The binder covers a face of the target built from strands and their adjoining loops, where acidic side chains lie among aromatic and other nonpolar ones. The target is a DUF2283 domain-containing protein from Actinomycetes, and the binder is a nanobody. All structures and binding effects described here are computed, not measured.

Target sequence: MFIEARIPLVCSYDSDADAAYIYLDHPIPAGAAEQLVPFEPEDGMFNLDLNADGHVLGVEIIGARKYLPPALLQAILAQSQDTNE

Starting nanobody: QVQLQESGGGLVQAGGSLRLSCAASGRTDSTRSMGWFRQAPGKEREFVAAVYWLVGATYNADSVKGRFTISRDNAKNTVSLQMNSLKPEDTAVYYCAADQWDYDDGERIYYWGQGTQVTVSS

In silico complex, binder last:
Amino acid sequence: MFIEARIPLVCSYDSDADAAYIYLDHPIPAGAAEQLVPFEPEDGMFNLDLNADGHVLGVEIIGARKYLPPALLQAILAQSQDTNE
Amino acid sequence: QVQLQESGGGLVQAGGSLRLSCAASGRTDSTRSMGWFRQAPGKEREFVAAVYWLVGATYNADSVKGRFTISRDNAKNTVSLQMNSLKPEDTAVYYCAADQWDYDDGERIYYWGQGTQVTVSS
Repeated sequence: MFIEARIPLVCSYDSDADAAYIYLDHPIPAGAAEQLVPFEPEDGMFNLDLNADGHVLGVEIIGARKYLPPALLQAILAQSQDTNE
Repeated sequence: QVQLQESGGGLVQAGGSLRLSCAASGRTDSTRSMGWFRQAPGKEREFVAAVYWLVGATYNADSVKGRFTISRDNAKNTVSLQMNSLKPEDTAVYYCAADQWDYDDGERIYYWGQGTQVTVSS
């Protein structure tokens, strides 16, 4: 069976670190992330945070200006400016 | 909250070495990673190196691989960056960063030191 859905996710971007985070579970309490699965692209760093049961809690992308699809990064920046006002 | 204090910056000749240190104090038990970023005048801050607490793995930007080594002291919440074979393009303010989970709202938050200047003369 194939299922398609549209589900809003919390995303963040830190412009000083050039780091985006896509939450699959939000909020993530301190201590919940007990495993890390790293991947090292040429000009960045990607990580999965997992809980003790092996559920993916979130996705980190360092080097977001290079590696995140531009439309998604712009959407995050636009939303962040609105919430900061 | 965590407080970060860098040390070890200065002026060094090209080809030389320098060792940066960053001590974390205060709330350190939610640290996900610690590392170094740098910012040259008129440029964006860029990733240099990090160590991740859970796996102890270290990562370096391609521009510094083979020249810089990040390490941590597990008992002291301190990370160090050994910088060898320094080049003039390594001149920047070097910032220690700690990547933590916020206890109150569960957000990932970067905390930054004040920065330490590294100047590599030709």

Residues are numbered sequentially along each chain, not by an antibody scheme. At the start, the nanobody's CDR1 reaches the target's acidic D49 and E60, CDR2 covers the area around L36 and M45, and CDR3 spreads from D14 past Y21 to the loop holding I28. Every swap is in the binder, and each candidate is compared with its parent, the best design up to that point.

## Candidate 1: Y52E

Due to Y52E in CDR2, the predicted interaction is severely undermined. The parent's Y52 lies against the target's L36, M45 and N47 and hydrogen-bonds to N47 and E60. With glutamate there, the binder has no reliable placement. The swap removes a ring from a partly nonpolar patch and probably brings a negative charge near the target's E60.

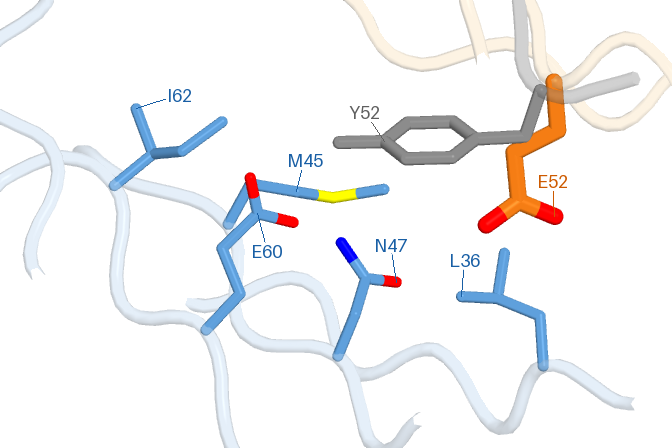
Y52E laid onto the parent's pose, with the old side chain in gray, the new one in orange and target residues L36, M45, N47, E60 and I62 in blue. Dashes in these pictures mark polar contacts in a single prediction; the text follows the consensus of the predictions, so the two can differ.

## Candidate 2: R108A

The binder bearing R108A in CDR3 is predicted to engage the target less tightly than the parent does. R108 rests against the target's Y21 and E60, forms a salt bridge with E60 and makes a backbone hydrogen bond to Y23. The alanine variant's pose is uncertain, but a methyl group is plausibly too small to cover Y21, and it cannot pair with an acid.

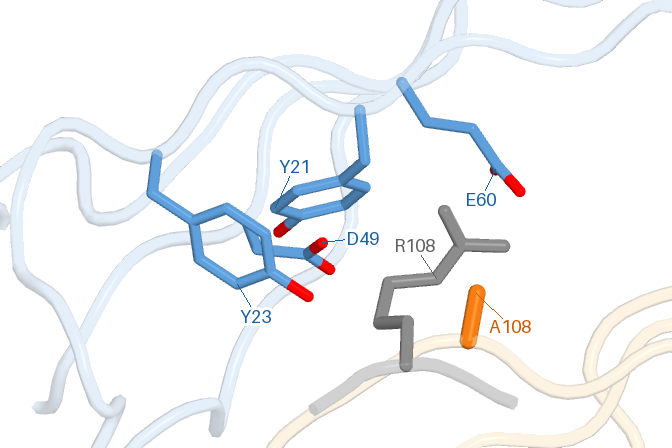
R108A beside target residues Y21, Y23, D49 and E60.

## Candidate 3: R32S, Y59P, Y110D

In models of the complex, the variant with R32S, Y59P and Y110D binds far less favorably than the parent. In CDR1, R32 forms salt bridges with the target's D49 and E60. In CDR2, Y59 covers the target's P38, E40 and M45, while Y110 in CDR3 covers D14, A17 and A19 and hydrogen-bonds to E60.

No dependable pose emerges. Lost charge pairing, a proline in place of a ring and an aspartate among acids could each contribute.

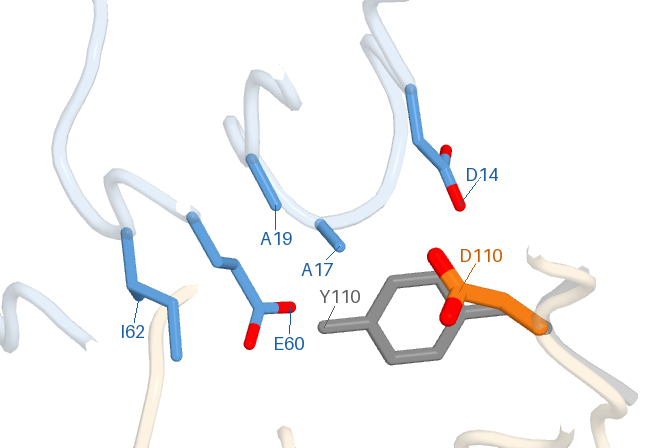
Y110D with target residues D14, A17, A19, E60 and I62.

## Candidate 4: G106Y

Bearing G106Y in CDR3, the binder is predicted to bind the target more strongly. G106 makes a backbone-to-backbone hydrogen bond with the target's I28, whereas the tyrosine finds no consistent partner. The binder's V55 and Y103 also lose touch with the target's L36 and A30, and its D62 moves away from the like-charged D43 of the target. Apart from that possible relief, the contacts do not explain the gain. G106Y is carried forward.

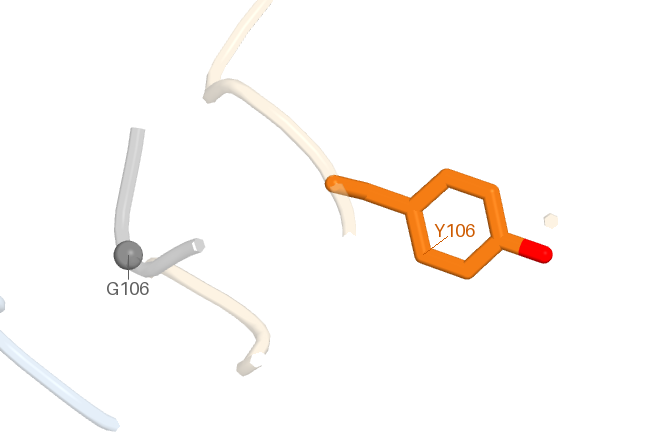
G106Y with the old binder laid onto the new pose, and no target residue near enough to draw.

## Candidate 5: Y103A, E107N, R108L

Computationally, the binder carrying Y103A, E107N and R108L, all in CDR3, binds favorably compared with the parent. Position 103 has no lasting contact before or after. N107 gains a hydrogen bond to the target's H26, where E107 had no regular partner. L108 lies against the target's Y21, as arginine does in this parent, and adds a backbone hydrogen bond to Y23. Elsewhere, framework F37 reaches the target's I62, and the binder's Y52 loses its bond to E60.

Leucine's nonpolar bulk plausibly suits the Y21 ring, and asparagine removes a negative charge facing an acidic target. No single swap can be credited, and all three are kept.

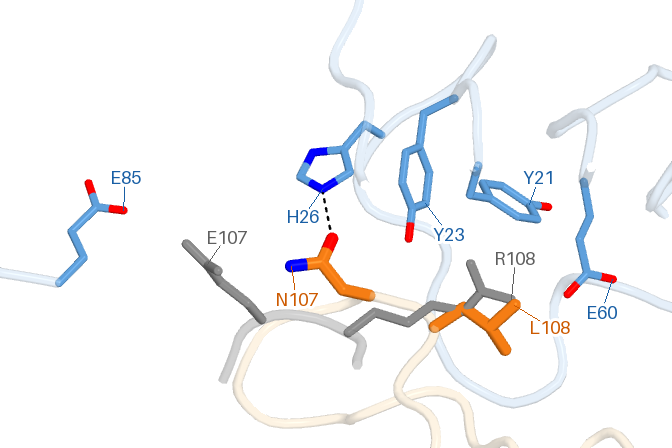
R108L and E107N near target residues Y21, Y23, H26 and E60.

## Candidate 6: Y106G, N107S, L108R

Due to Y106G, N107S and L108R together, the modelled interaction is greatly weakened. Y106, which in this parent leans on the target's P27 and P29, gives way to a glycine that bonds to the I28 backbone. S107 only grazes the target's Y23 and H26, perhaps being too short for asparagine's hydrogen bond. R108 keeps leucine's contacts and adds a salt bridge with the target's E60, while the binder's F37 leaves I62. A new salt bridge evidently does not guarantee a better design.

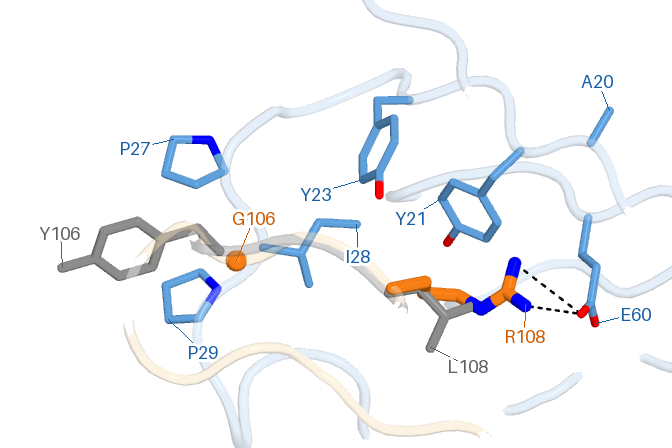
L108R and Y106G with target residues Y21, Y23, P27, I28, P29 and E60.

## Candidate 7: L54Q, T58I, L108W

The binder bearing L54Q, T58I and L108W is expected to engage the target much less tightly than the parent does. In CDR2, L54 sits against the target's E34 and Q35, but glutamine only brushes A33 and E34. I58 makes marginal contact with the target's E40, where threonine made no steady one.

W108 keeps leucine's contacts with the target's Y21 and Y23, yet the binder's W101 loses its hold on Y21, A33 and D49. A second tryptophan may crowd out the first, though the CDR2 swaps could share the blame.

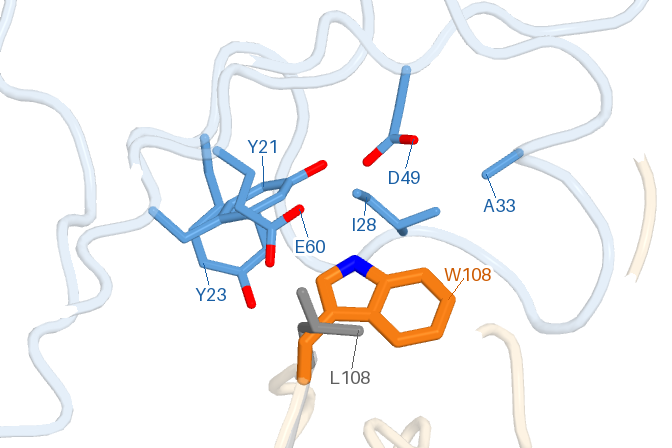
L108W among target residues Y21, Y23, I28, A33, D49 and E60.

## Candidate 8: Y110V

In the computed complex, the Y110V variant binds far less favorably than the parent. Tyrosine spans the target's D14, A17 and A19 and hydrogen-bonds to E60, while valine scarcely reaches D14. Framework F37 and F47 both lose the target's I62 as well. The two small alanines seem to leave room that a long, flat ring fills and a short, branched side chain cannot.

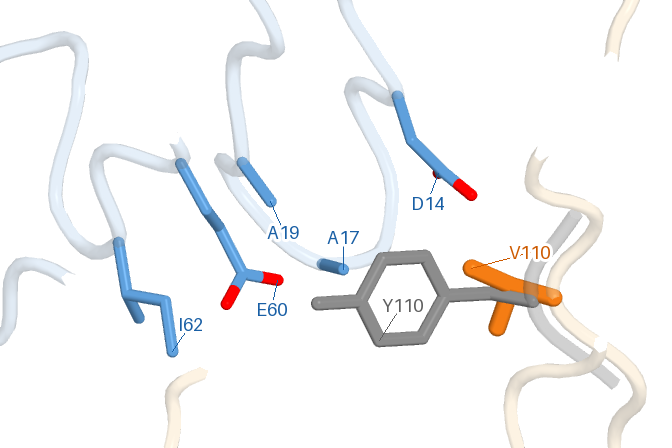
Y110V with target residues D14, A17, A19, E60 and I62.

## Candidate 9: Y106G

Bearing Y106G alone, the binder is predicted to bind the target more strongly. It trades the ring's contact with the target's P27 and P29 for the backbone hydrogen bond to I28, which glycine's flexibility may allow. Y106G is carried forward.

This reverses candidate 4, but positions 103, 107 and 108 have since changed, so the preference at 106 appears to depend on the surrounding loop. It also suggests that candidate 6 suffers from N107S, L108R or both.

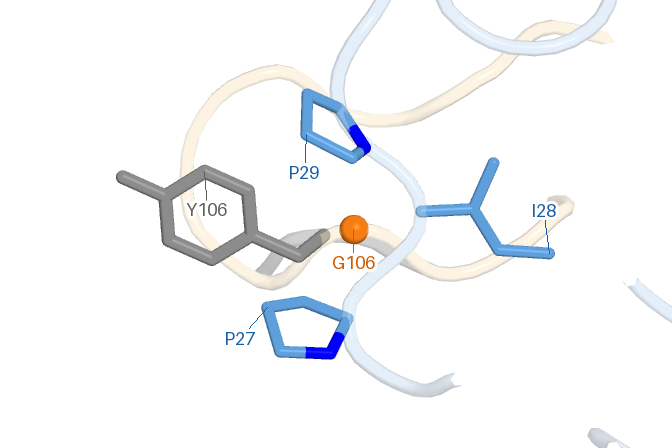
Y106G beside target residues P27, I28 and P29.

## Candidate 10: Y52G, W101F, Y110F

Computationally, the binder carrying Y52G, W101F and Y110F binds very unfavorably compared with the parent. G52 keeps none of tyrosine's contacts with the target's L36, M45 and N47, and the binder's V55 slips off L36. In CDR3, F101 retains tryptophan's contacts with the target's Y21, I28, A33 and D49 but misses A30. F110 still covers the target's D14, A17 and A19, though it has no hydroxyl to bond with E60. Position 52 loses the most contact, but the three effects cannot be separated.

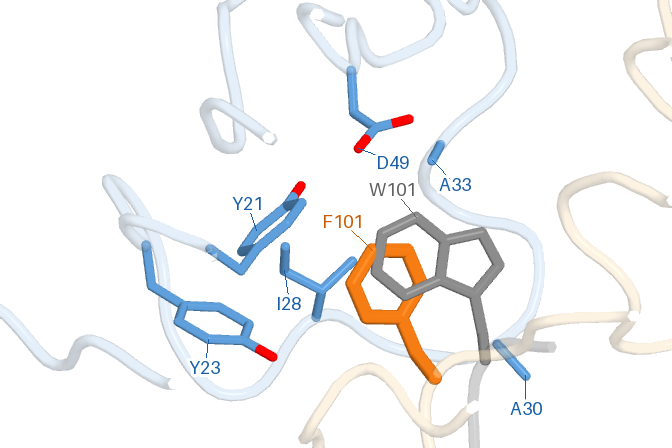
W101F among target residues Y21, Y23, I28, A30, A33 and D49.

## Candidate 11: Y52R, V55R

Due to Y52R and V55R, the predicted interaction is undermined. R52 keeps the target's L36 but loses M45 and N47. R55 gives up valine's contact with L36 and merely skims E34 and Q35. The binder's Y59 slides from the target's E40 and M45 to D43 and G44, and framework K65 gains a salt bridge with D43. Although the target is acidic, this patch appears to prefer nonpolar cover to added positive charge.

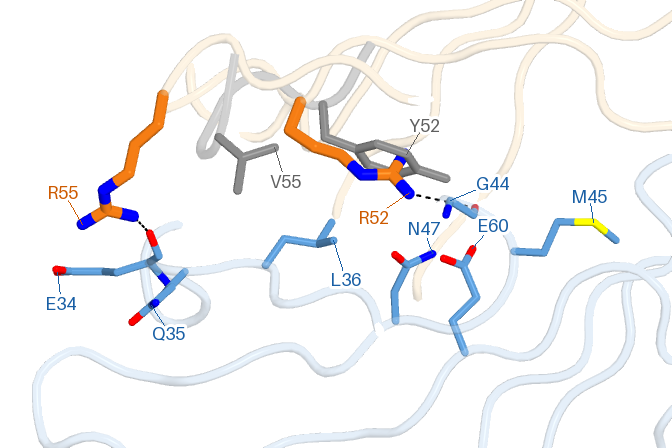
Y52R and V55R with target residues E34, Q35, L36, M45, N47 and E60.

## Candidate 12: D99T, D105T

The binder bearing D99T and D105T, both in CDR3, is predicted to engage the target more tightly than the parent does. D99 sits close to the target's E60, acid against acid, whereas neutral T99 touches it only lightly. Position 105 stays at the fringe of the target's H26 and P27 with either residue. Reduced repulsion is the likely explanation, although neither swap is tested alone. Both are carried forward.

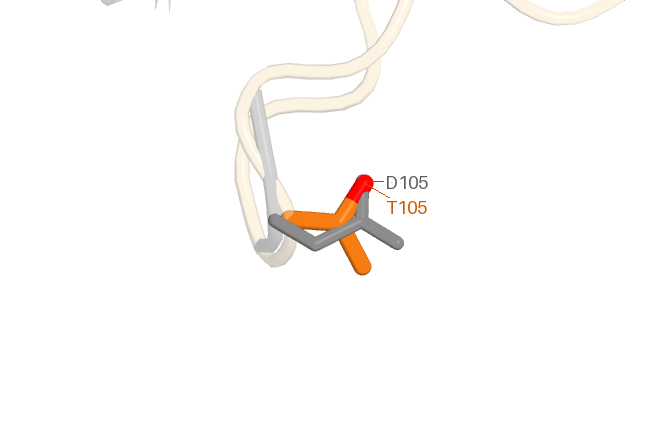
D105T, with no target residue near enough to draw.

## Candidate 13: T99E, N107E, L108R

In models of the complex, the variant with T99E, N107E and L108R binds much less favorably than the parent. E99 puts a negative charge back beside the target's E60. E107 keeps asparagine's contact with the target's Y23 and its hydrogen bond to H26, and R108 adds a salt bridge with E60. Framework F37 and F47 lose the target's I62 and G44, respectively. The two added acids may outweigh the new ion pair.

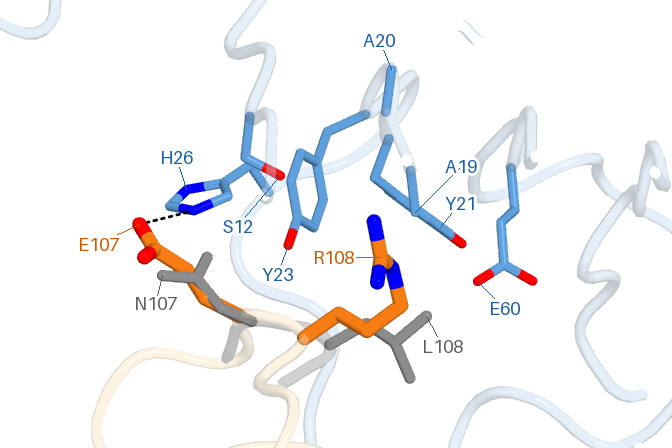
L108R and N107E with target residues Y21, Y23, H26 and E60.

## Candidate 14: Y110P

Bearing Y110P, the binder is expected to bind the target far less strongly. Like valine, proline makes only faint contact with the target's D14, giving up A17, A19 and the hydrogen bond to E60. The pose shifts, and the binder's F37, F47 and V55 lose the target's I62, G44 and L36. The tyrosine therefore seems to help seat the whole nanobody.

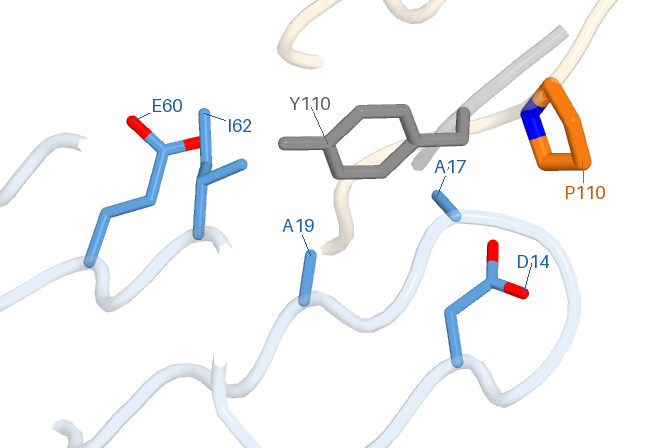
Y110P with target residues D14, A17, A19, E60 and I62.

## Candidate 15: N107E, L108R

Computationally, the binder carrying N107E and L108R binds far less favorably than the parent. E107 lies against the target's Y23 and H26 without asparagine's hydrogen bond, and R108 again pairs with the target's E60. The binder's Y52 and W101 even gain contacts with E60 and A30, so the contacts explain the size of the loss poorly. Candidate 13's T99E is clearly not required for a large drop.

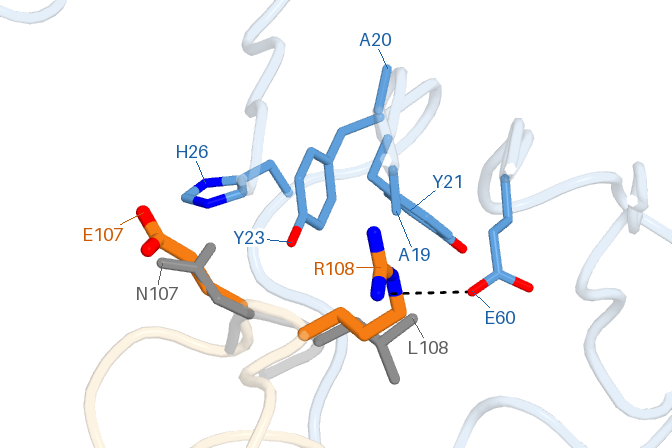
L108R and N107E near target residues A19, Y21, Y23, H26 and E60.

## Candidate 16: R32Y, N107R

Due to R32Y and N107R, the modelled interaction is badly undermined. In the parent, R32 pairs with the target's D49 and E60, and N107 touches Y23 and bonds to H26. The variant cannot be placed with confidence. Tyrosine cannot balance the two acids, and arginine may be too long for position 107. As in candidate 3, R32 is not changed alone, so its importance is inferred.

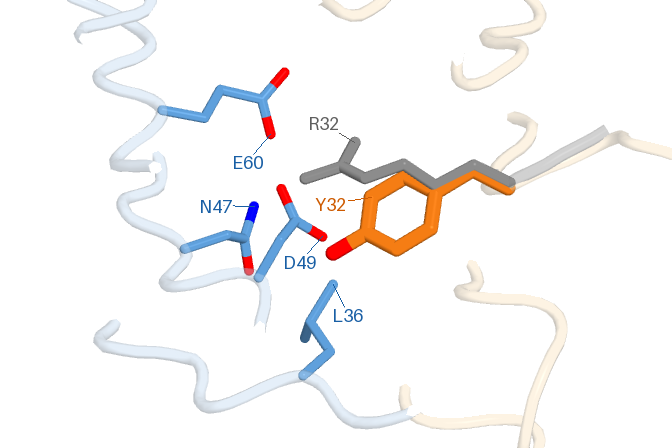
R32Y laid onto the parent's pose, with target residues L36, N47, D49 and E60.

## Candidate 17: Y52F, T105N, L108E

The binder bearing Y52F, T105N and L108E is predicted to engage the target far less tightly than the parent does. Its pose is unresolved, so the new contacts are unknown. Phenylalanine lacks the hydroxyl that presumably bonds Y52 to the target's N47, and T105 has little contact to lose. Glutamate replaces the leucine on the target's Y21 with an acid probably close to E60, a plausible but unisolated cause.

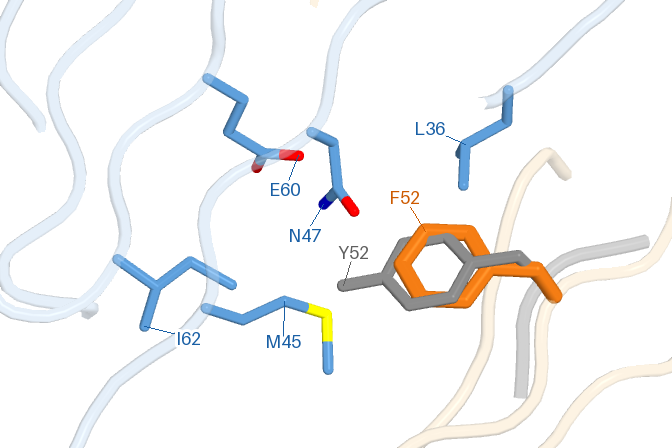
Y52F with target residues L36, M45, N47, E60 and I62.

## What the target favors

The best design overall is candidate 12, with a confidently modelled interface and much better predicted binding than the start. It differs by D99T, Y103A, D105T, E107N and R108L, all in CDR3.

Final nanobody: QVQLQESGGGLVQAGGSLRLSCAASGRTDSTRSMGWFRQAPGKEREFVAAVYWLVGATYNADSVKGRFTISRDNAKNTVSLQMNSLKPEDTAVYYCAATQWDADTGNLIYYWGQGTQVTVSS

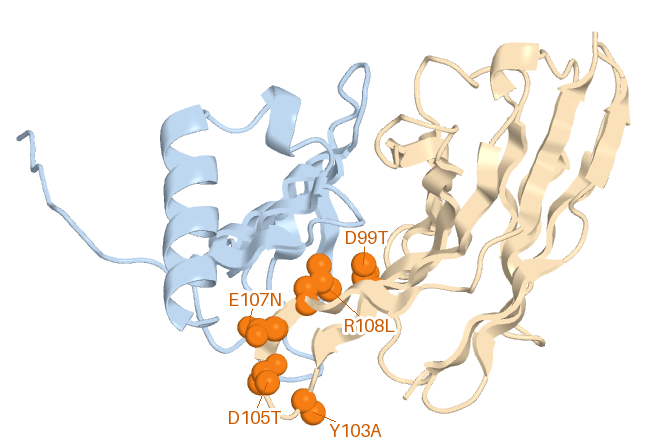
The whole final complex, with the target in pale blue, the binder in pale orange and the side chains that differ from the start as orange spheres.

The predictions favor tyrosine at binder positions 52 and 110, each combining broad cover with a hydrogen bond. Y52 serves the target's L36, M45 and N47, and Y110 serves D14, A17, A19 and E60. Both suffer from single swaps, and no candidate replacing either improves on its parent. Less directly, the predictions support R32 against the target's D49 and E60, W101 beside Y21 and I28, and nonpolar L54 and V55 along E34 to L36. Framework F37 and F47 extend the cover to the target's I62.

In CDR3, the favored combination is a neutral residue at 99, asparagine at 107 for the target's H26, and a medium-sized nonpolar side chain at 108 for Y21. In that setting, glycine is preferred at 106, where it bonds to the target's I28 backbone.

The predictions disfavor acids near the target's E60, small side chains at binder position 110, and swaps that crowd W101. Positive charge is no general remedy on this acidic surface: every candidate that introduces an arginine, always alongside other swaps, is predicted to bind less well than its parent.